Student: The target is a GrpB family protein from Priestia, with this sequence: MAKVQLVPYDAQWPEKFRVLKEQLEGKLAPMKVSIEHIGSTSVPNMMAKPIIDVIVGVEKEEELQYAIDPIRELGYTYVQQYETILPNRRYFVRFKEEGLPDIIRDGDHDFSQDADFHHEAHLHVVVKGSNLWERHLQFRDILRSSEDSLEAYASVKRKLALREWESTNEYAKAKTSVIQGILSR

The starting minibinder is: EEEEKFSELLKSGDGEEFIEELLEDFSGLSEEEFVKVAKKLLRFVKKNGEDISDFREIVEEIYFIYFLTRR

The predicted pose of the binder on its target:
Amino acid sequence: MAKVQLVPYDAQWPEKFRVLKEQLEGKLAPMKVSIEHIGSTSVPNMMAKPIIDVIVGVEKEEELQYAIDPIRELGYTYVQQYETILPNRRYFVRFKEEGLPDIIRDGDHDFSQDADFHHEAHLHVVVKGSNLWERHLQFRDILRSSEDSLEAYASVKRKLALREWESTNEYAKAKTSVIQGILSR
Amino acid sequence: EEEEKFSELLKSGDGEEFIEELLEDFSGLSEEEFVKVAKKLLRFVKKNGEDISDFREIVEEIYFIYFLTRR
Repeated sequence: MAKVQLVPYDAQWPEKFRVLKEQLEGKLAPMKVSIEHIGSTSVPNMMAKPIIDVIVGVEKEEELQYAIDPIRELGYTYVQQYETILPNRRYFVRFKEEGLPDIIRDGDHDFSQDADFHHEAHLHVVVKGSNLWERHLQFRDILRSSEDSLEAYASVKRKLALREWESTNEYAKAKTSVIQGILSR
Repeated sequence: EEEEKFSELLKSGDGEEFIEELLEDFSGLSEEEFVKVAKKLLRFVKKNGEDISDFREIVEEIYFIYFLTRR
């Protein structure tokens, strides 16, 4: 993945999400889906990498598979490797660049990690009400509603951004500890 | 080496300590390495007759936290 800087909250992120949601709803119709903005760009006043995280909740497990081809047709790249450890999630990346393959099969070179390509959005397709659905929304909702949790997460991001832009073990551990504390509330 | 570590962790009997140790070990991995190590863990658990569904839930939680740290 190209190195992406943390930027101040951009008030256009909700509108960017709304556009993606409408495209997904139209393409997935008549499948009933619930679509939510997640991740740091869904939290007002949070600095973040400018990548829109979207969670798509389908009604039934079999619909995970049915969603793949419509989403690829919208210009997303389907990333398979995670399904072997997360069989109840389908994962997709939308790039700023055009003309890229619409699938990375398990075992292929994962070009989504290449420095030349910039991510615009990530899709997490899960069953509505599943653990991943609930956990992503829980994290978002805590950050939206608790000033203490917002400041704790934002503070660790600022401190780490001032030191280095790349993750280290100490950097990852510091951020992990704060995330766990937020989620244990 | 990895199998030996997994065997020692399974024998600990403290589920919270087990999860914390896995989180620490996974936190420094690239996404490709994460997937490889998680696959090895699940294969080891299945080979040793453990209930793989419980360990899939643990891997899911570890991945969720790991994913958040990469944002």

All structures and effects on binding discussed here are computed predictions, with no laboratory measurement behind them.

The first variant combines V35I, I65M and R71Y. Originally, the binder's V35 in helix 3 rests on target Y82, I65 in helix 4 meets target T176, and the terminal R71 forms a salt bridge with target D53. What happens?

Tutor: This is predicted to diminish binding, so the starting design remains our reference, the best so far. I35 keeps its partner and M65 shifts to target I179, but Y71 finds no stable contact. Losing the charge pair is a plausible cause, though the substitutions cannot be separated.

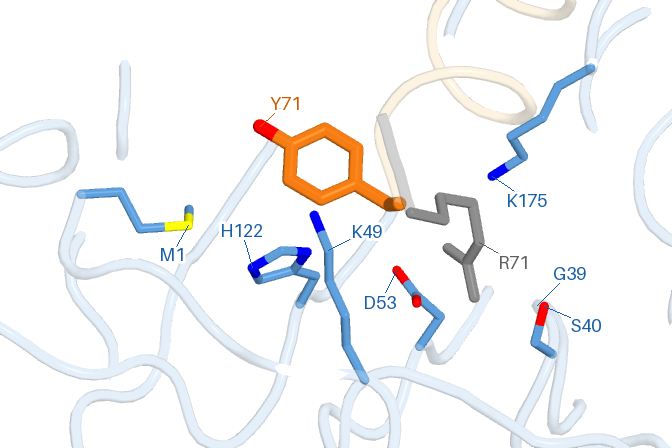
R71Y is shown with the old side chain in gray, the new one in orange, and target residues including K49, D53 and H122 in blue. Dashes in these pictures mark polar contacts in a single prediction; some don't hold up in repeat predictions, and the text doesn't count them.

Student: What about E32D and A38L in helix 3? E32 grazes target Q81, and A38 sits against target I85.

Tutor: Predicted binding is essentially unchanged, and the reference stays. D32 remains peripheral, while L38 still meets target I85. Binder V35 and Y63 gain contact with that isoleucine as F34 loses it, suggesting that the extra bulk merely redistributes the packing.

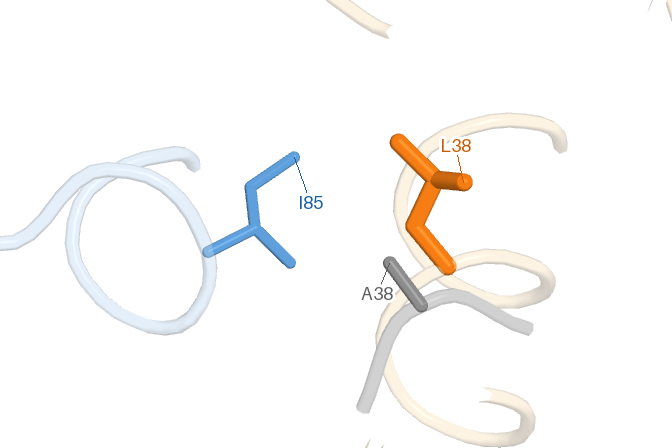
A38L is shown beside target I85.

Student: Next come E31D and E61Q. In helix 3, E31 hydrogen-bonds to target Y82; in helix 4, E61 forms a salt bridge with target R135.

Tutor: The pair is predicted to diminish binding and is dropped. D31 keeps the hydrogen bond, but neutral Q61 only lies against target R135, and binder E60 loses its hydrogen bond to target N131. The weakened polar contacts of helix 4 may be responsible.

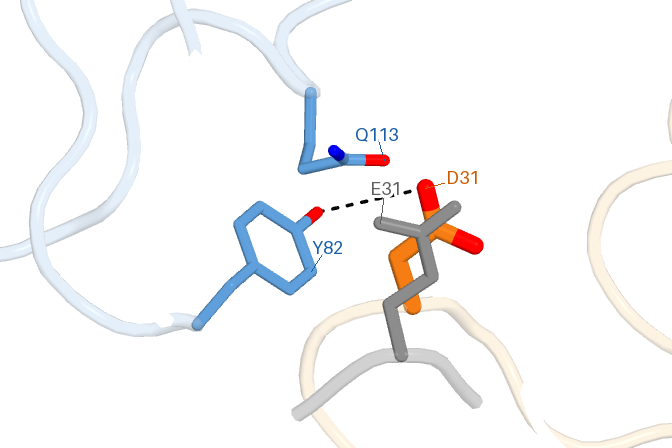
E31D is shown with target Y82 and Q113.

Student: How do G15D, L23I and G28V fare? G15 is in a loop with no lasting target contact. In helix 2, L23 and G28 just brush target Q180 and N169, respectively.

Tutor: Together they are predicted to boost binding, and all three enter the reference. I23 settles against target Q180, and V28 against target N169 and K173, while D15 stays unengaged. Valine supplies a packing surface that glycine lacks, so closer contact along helix 2 is a reasonable explanation, without singling out any substitution.

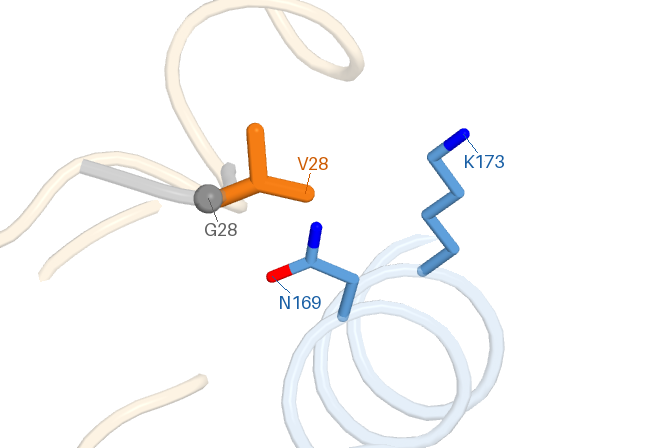
G28V is shown with target N169 and K173.

Student: E31K and E60R both reverse a charge. E31 now hydrogen-bonds to target Y82 and Q113. E60, in helix 4, contacts target L86 and L132 and hydrogen-bonds to N131.

Tutor: This variant is predicted to diminish binding sharply and is discarded. The binder can no longer be placed reliably, so its new contacts are unknown. One possibility is that a positive charge at position 60 is unwelcome so near target R135.

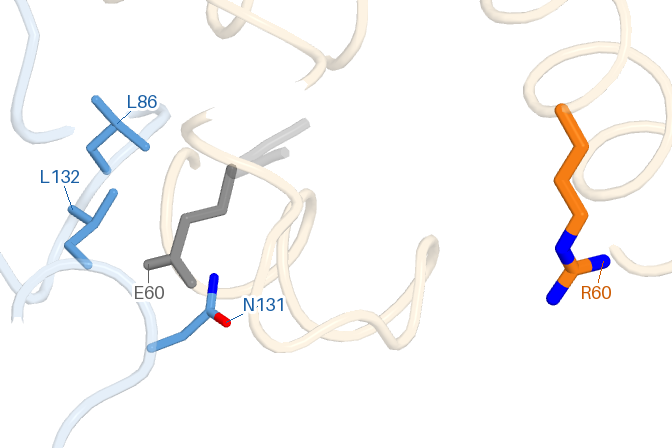
E60R is overlaid on the earlier design's pose, with target L86, N131 and L132.

Student: And R56Q with T69N, both in helix 4? R56 leans on target P87. T69 contacts target K175 and T176, with a backbone hydrogen bond to the lysine.

Tutor: They too are predicted to diminish binding greatly, leaving the reference as it is. No trustworthy arrangement emerges to explain why. Asparagine lacks threonine's methyl group and glutamine lacks arginine's charge and reach, so either could matter.

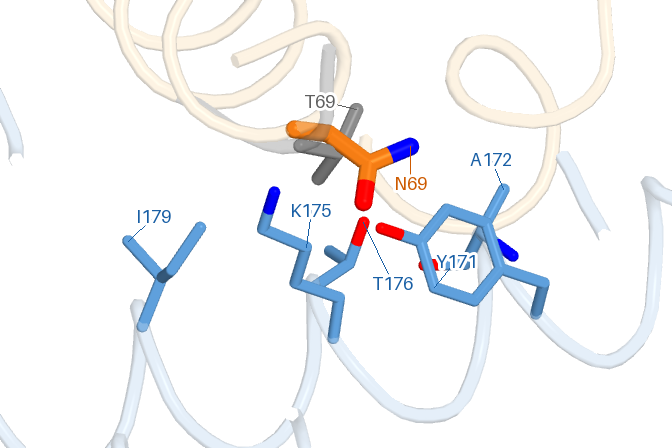
T69N is shown among target residues including A172, K175 and T176.

Student: Another variant has E20R, E61G and F64A. E20 in helix 2 skims target Q180, E61 pairs with target R135, and F64 in helix 4 nestles against target L132, R135 and H136.

Tutor: Binding is predicted to diminish steeply, and none is kept. The complex is too uncertain to read contacts from. Removing an aromatic ring and a salt bridge together probably strips away important support, and glycine may also loosen the helix.

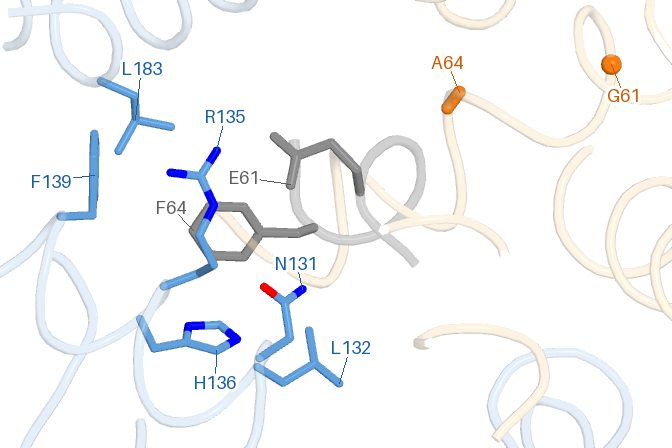
F64A and E61G are overlaid on the earlier design's pose, near target L132, R135 and H136.

Student: What of E31K, R56H and L68F? E31 bonds to target Y82 and Q113, and R56 touches target P87. L68 in helix 4 lies against target F139 and I179, with a backbone hydrogen bond to Y153.

Tutor: The combination is predicted to diminish binding strongly, so the reference holds. K31 touches target Y82 without the hydrogen bonds, while H56 adds a bond to the backbone of target I85. F68 trades leucine's partners for target I38, G39, D53, H124 and H136. The ring may fit poorly in leucine's hydrophobic site, although the charge reversal could also contribute.

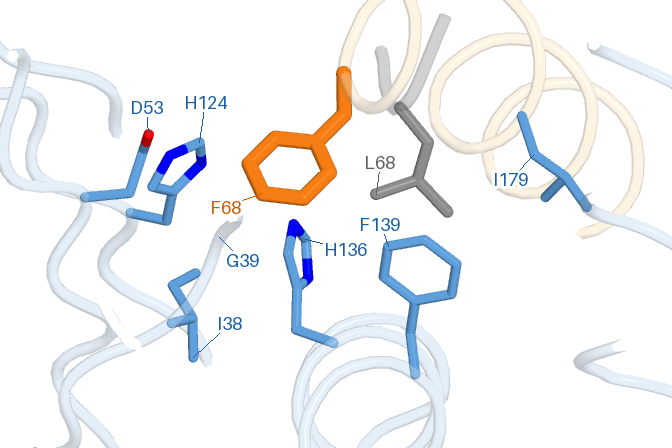
L68F is shown with target residues including D53, H124, F139 and I179.

Student: Suppose L68F comes with E31M and F67M instead. E31 and L68 start with those same partners, and F67 in helix 4 rests against target H124 and H136.

Tutor: Again the set is predicted to diminish binding greatly and is left behind, this time with no dependable placement. Phenylalanine at 68 looks more suspect, but neither variant isolates it.

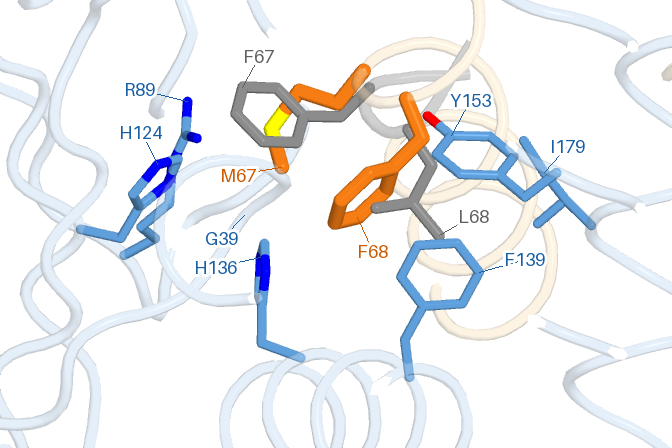
L68F and F67M are shown near target H124, H136, F139 and I179.

Student: What does F67L do alone, replacing the ring that meets those histidines?

Tutor: It leaves predicted binding about level, and the reference keeps F67. Leucine retains contact with target H124 but loses H136. A smaller hydrophobic side chain apparently does about as much here as phenylalanine.

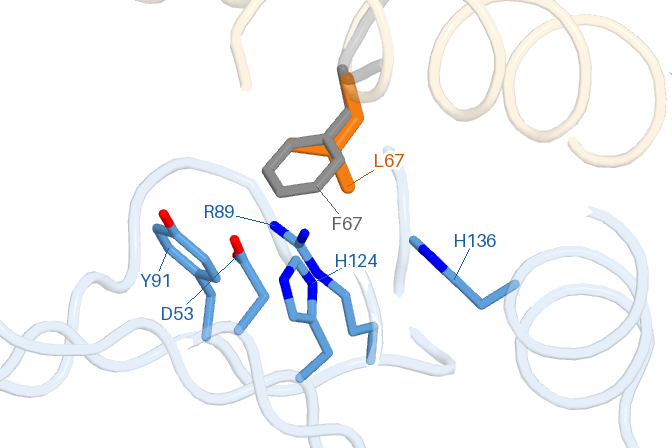
F67L is shown with target D53, R89, Y91, H124 and H136.

Student: And S27K? This helix 2 serine lightly touches target A172, K173 and T176.

Tutor: That single substitution is predicted to diminish binding sharply, so serine stays. K27 lies against target T176, while neighbouring binder V28 loses target N169. There may be too little room for lysine, or its charge may be repelled by target K173.

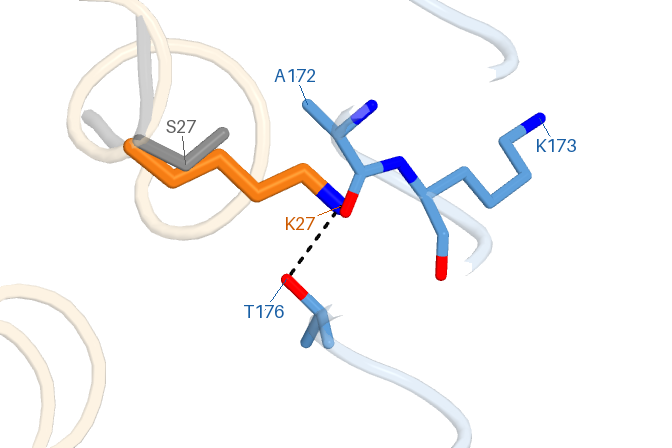
S27K is shown with target A172, K173 and T176.

Student: How about E31S alone, replacing the glutamate that hydrogen-bonds to target Y82 and Q113?

Tutor: It is predicted to boost binding and joins the reference. Serine makes only glancing contact with those residues; elsewhere, binder L42 picks up target I85 and binder T69 loses packing against target K175. These contacts do not clearly explain the gain. A small side chain may let helix 3 settle better, and lost hydrogen bonds at 31 now seem an unlikely explanation for the earlier setbacks.

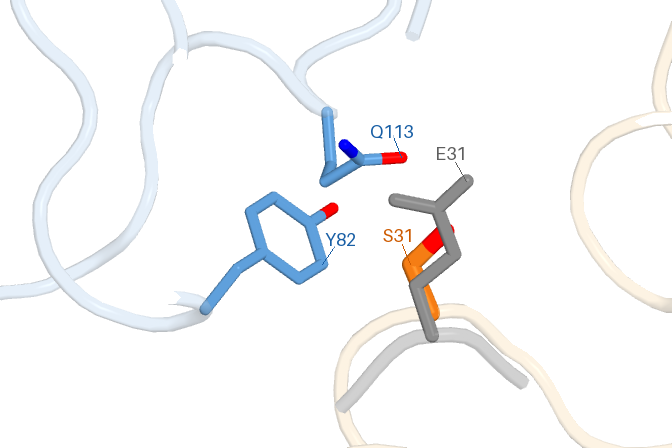
E31S is shown with target Y82 and Q113.

Student: Next are E24H and T69W. E24 in helix 2 contacts target K173. T69 touches target T176 and keeps its backbone bond to K175.

Tutor: These are predicted to diminish binding heavily, and neither is retained. H24 keeps the same partner, and W69 spreads over target Y171, A172 and K175. However, binder I23, L42 and F64 lose target Q180, I85 and L132, respectively. Accommodating the large ring may disturb the fit elsewhere.

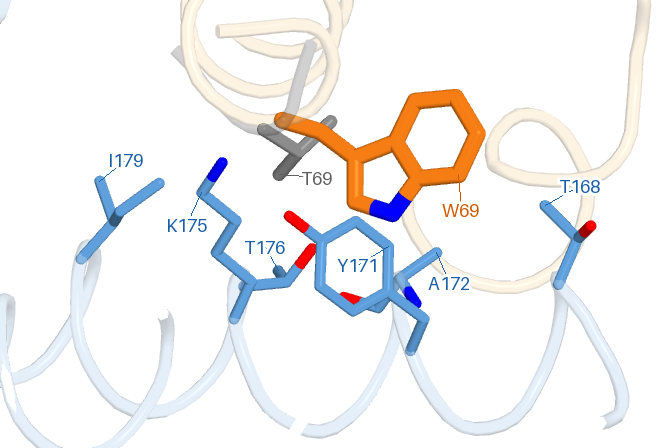
T69W is shown among target residues including Y171, A172, K175 and T176.

Student: What about E24K with F67Y? E24 lies against target K173, and F67 now contacts target D53, H124 and H136.

Tutor: This pair is predicted to boost binding, giving a new reference. Y67 hydrogen-bonds to target D53, H122 and H124 while its ring meets Y91, H124 and H136. K24 reaches target T176 and S177, hydrogen-bonding to the serine. Tyrosine's hydroxyl seems well matched to this polar pocket, offering bonds that phenylalanine, leucine and methionine side chains cannot donate. Still, either substitution could supply the gain.

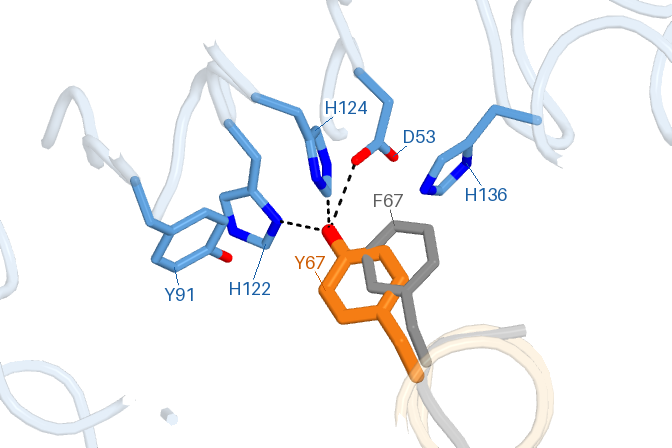
F67Y is shown with target D53, Y91, H122, H124 and H136.

Student: And F34I with I65L? F34 in helix 3 rests on target I85, and I65 on target I179.

Tutor: Although both stay hydrophobic, they are predicted to diminish binding greatly and are not adopted. I34 has no persistent contact, L65 only grazes target I179 and L183, and binder K24 loses target S177. Side-chain reach and shape probably matter at one or both sites.

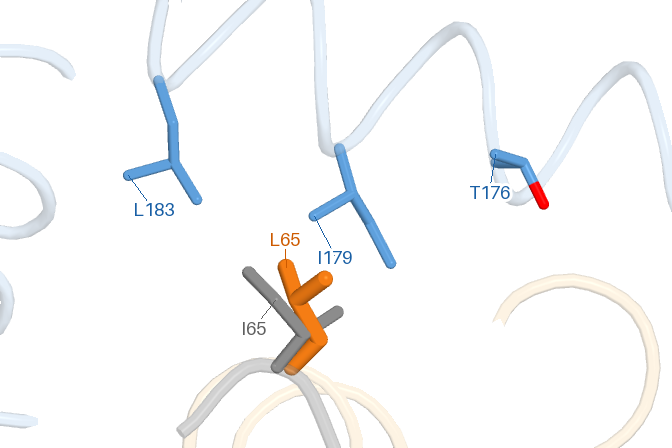
I65L is shown with target T176, I179 and L183.

Student: Which design comes out best overall?

Tutor: The one carrying G15D, L23I, E24K, G28V, E31S and F67Y, which together are predicted to boost binding greatly over the start, in a confidently modelled complex. Its sequence is: EEEEKFSELLKSGDDEEFIEELIKDFSVLSSEEFVKVAKKLLRFVKKNGEDISDFREIVEEIYFIYYLTRR

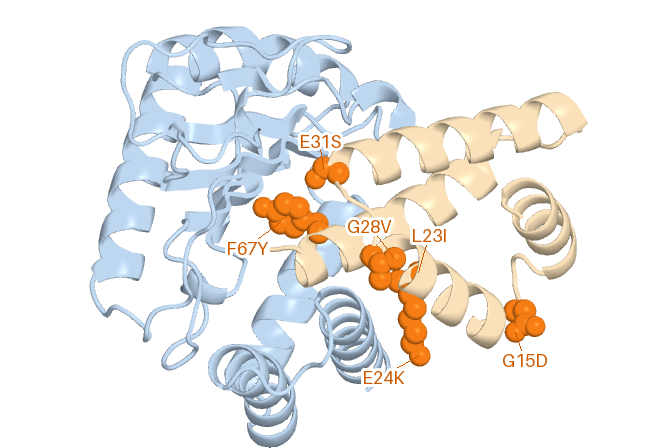
The final complex is shown with the target in pale blue, the binder in pale orange, and side chains that differ from the start as orange spheres.

Student: So what does this target want from a binder?

Tutor: The predictions favor an interface built around binder helix 4. Hydrophobic F64, I65 and L68 cover target L132, H136, F139 and I179. Tyrosines combine packing with hydrogen bonding: Y63 bonds to target R89, and Y67 to target D53, H122 and H124. Around them, the favored design pairs E60 with target N131, E61 with target R135, and the terminal R71 with target D53.

On helix 3, it places F34, A38 and L42 around target I85, pairs K39 with target D106, and has a small serine at 31. On helix 2, it keeps position 27 small, with valine at 28 against target N169 and K173, and lysine at 24 reaching target S177.

The clearest predicted liability is lysine at 27. With less certainty, because these substitutions come in groups, the predictions also disfavor bulky aromatics at 68 and 69, a positive charge at 31 or 60, removing the rings at 34 and 64, replacing I65, and giving up the salt bridges at 61 and 71.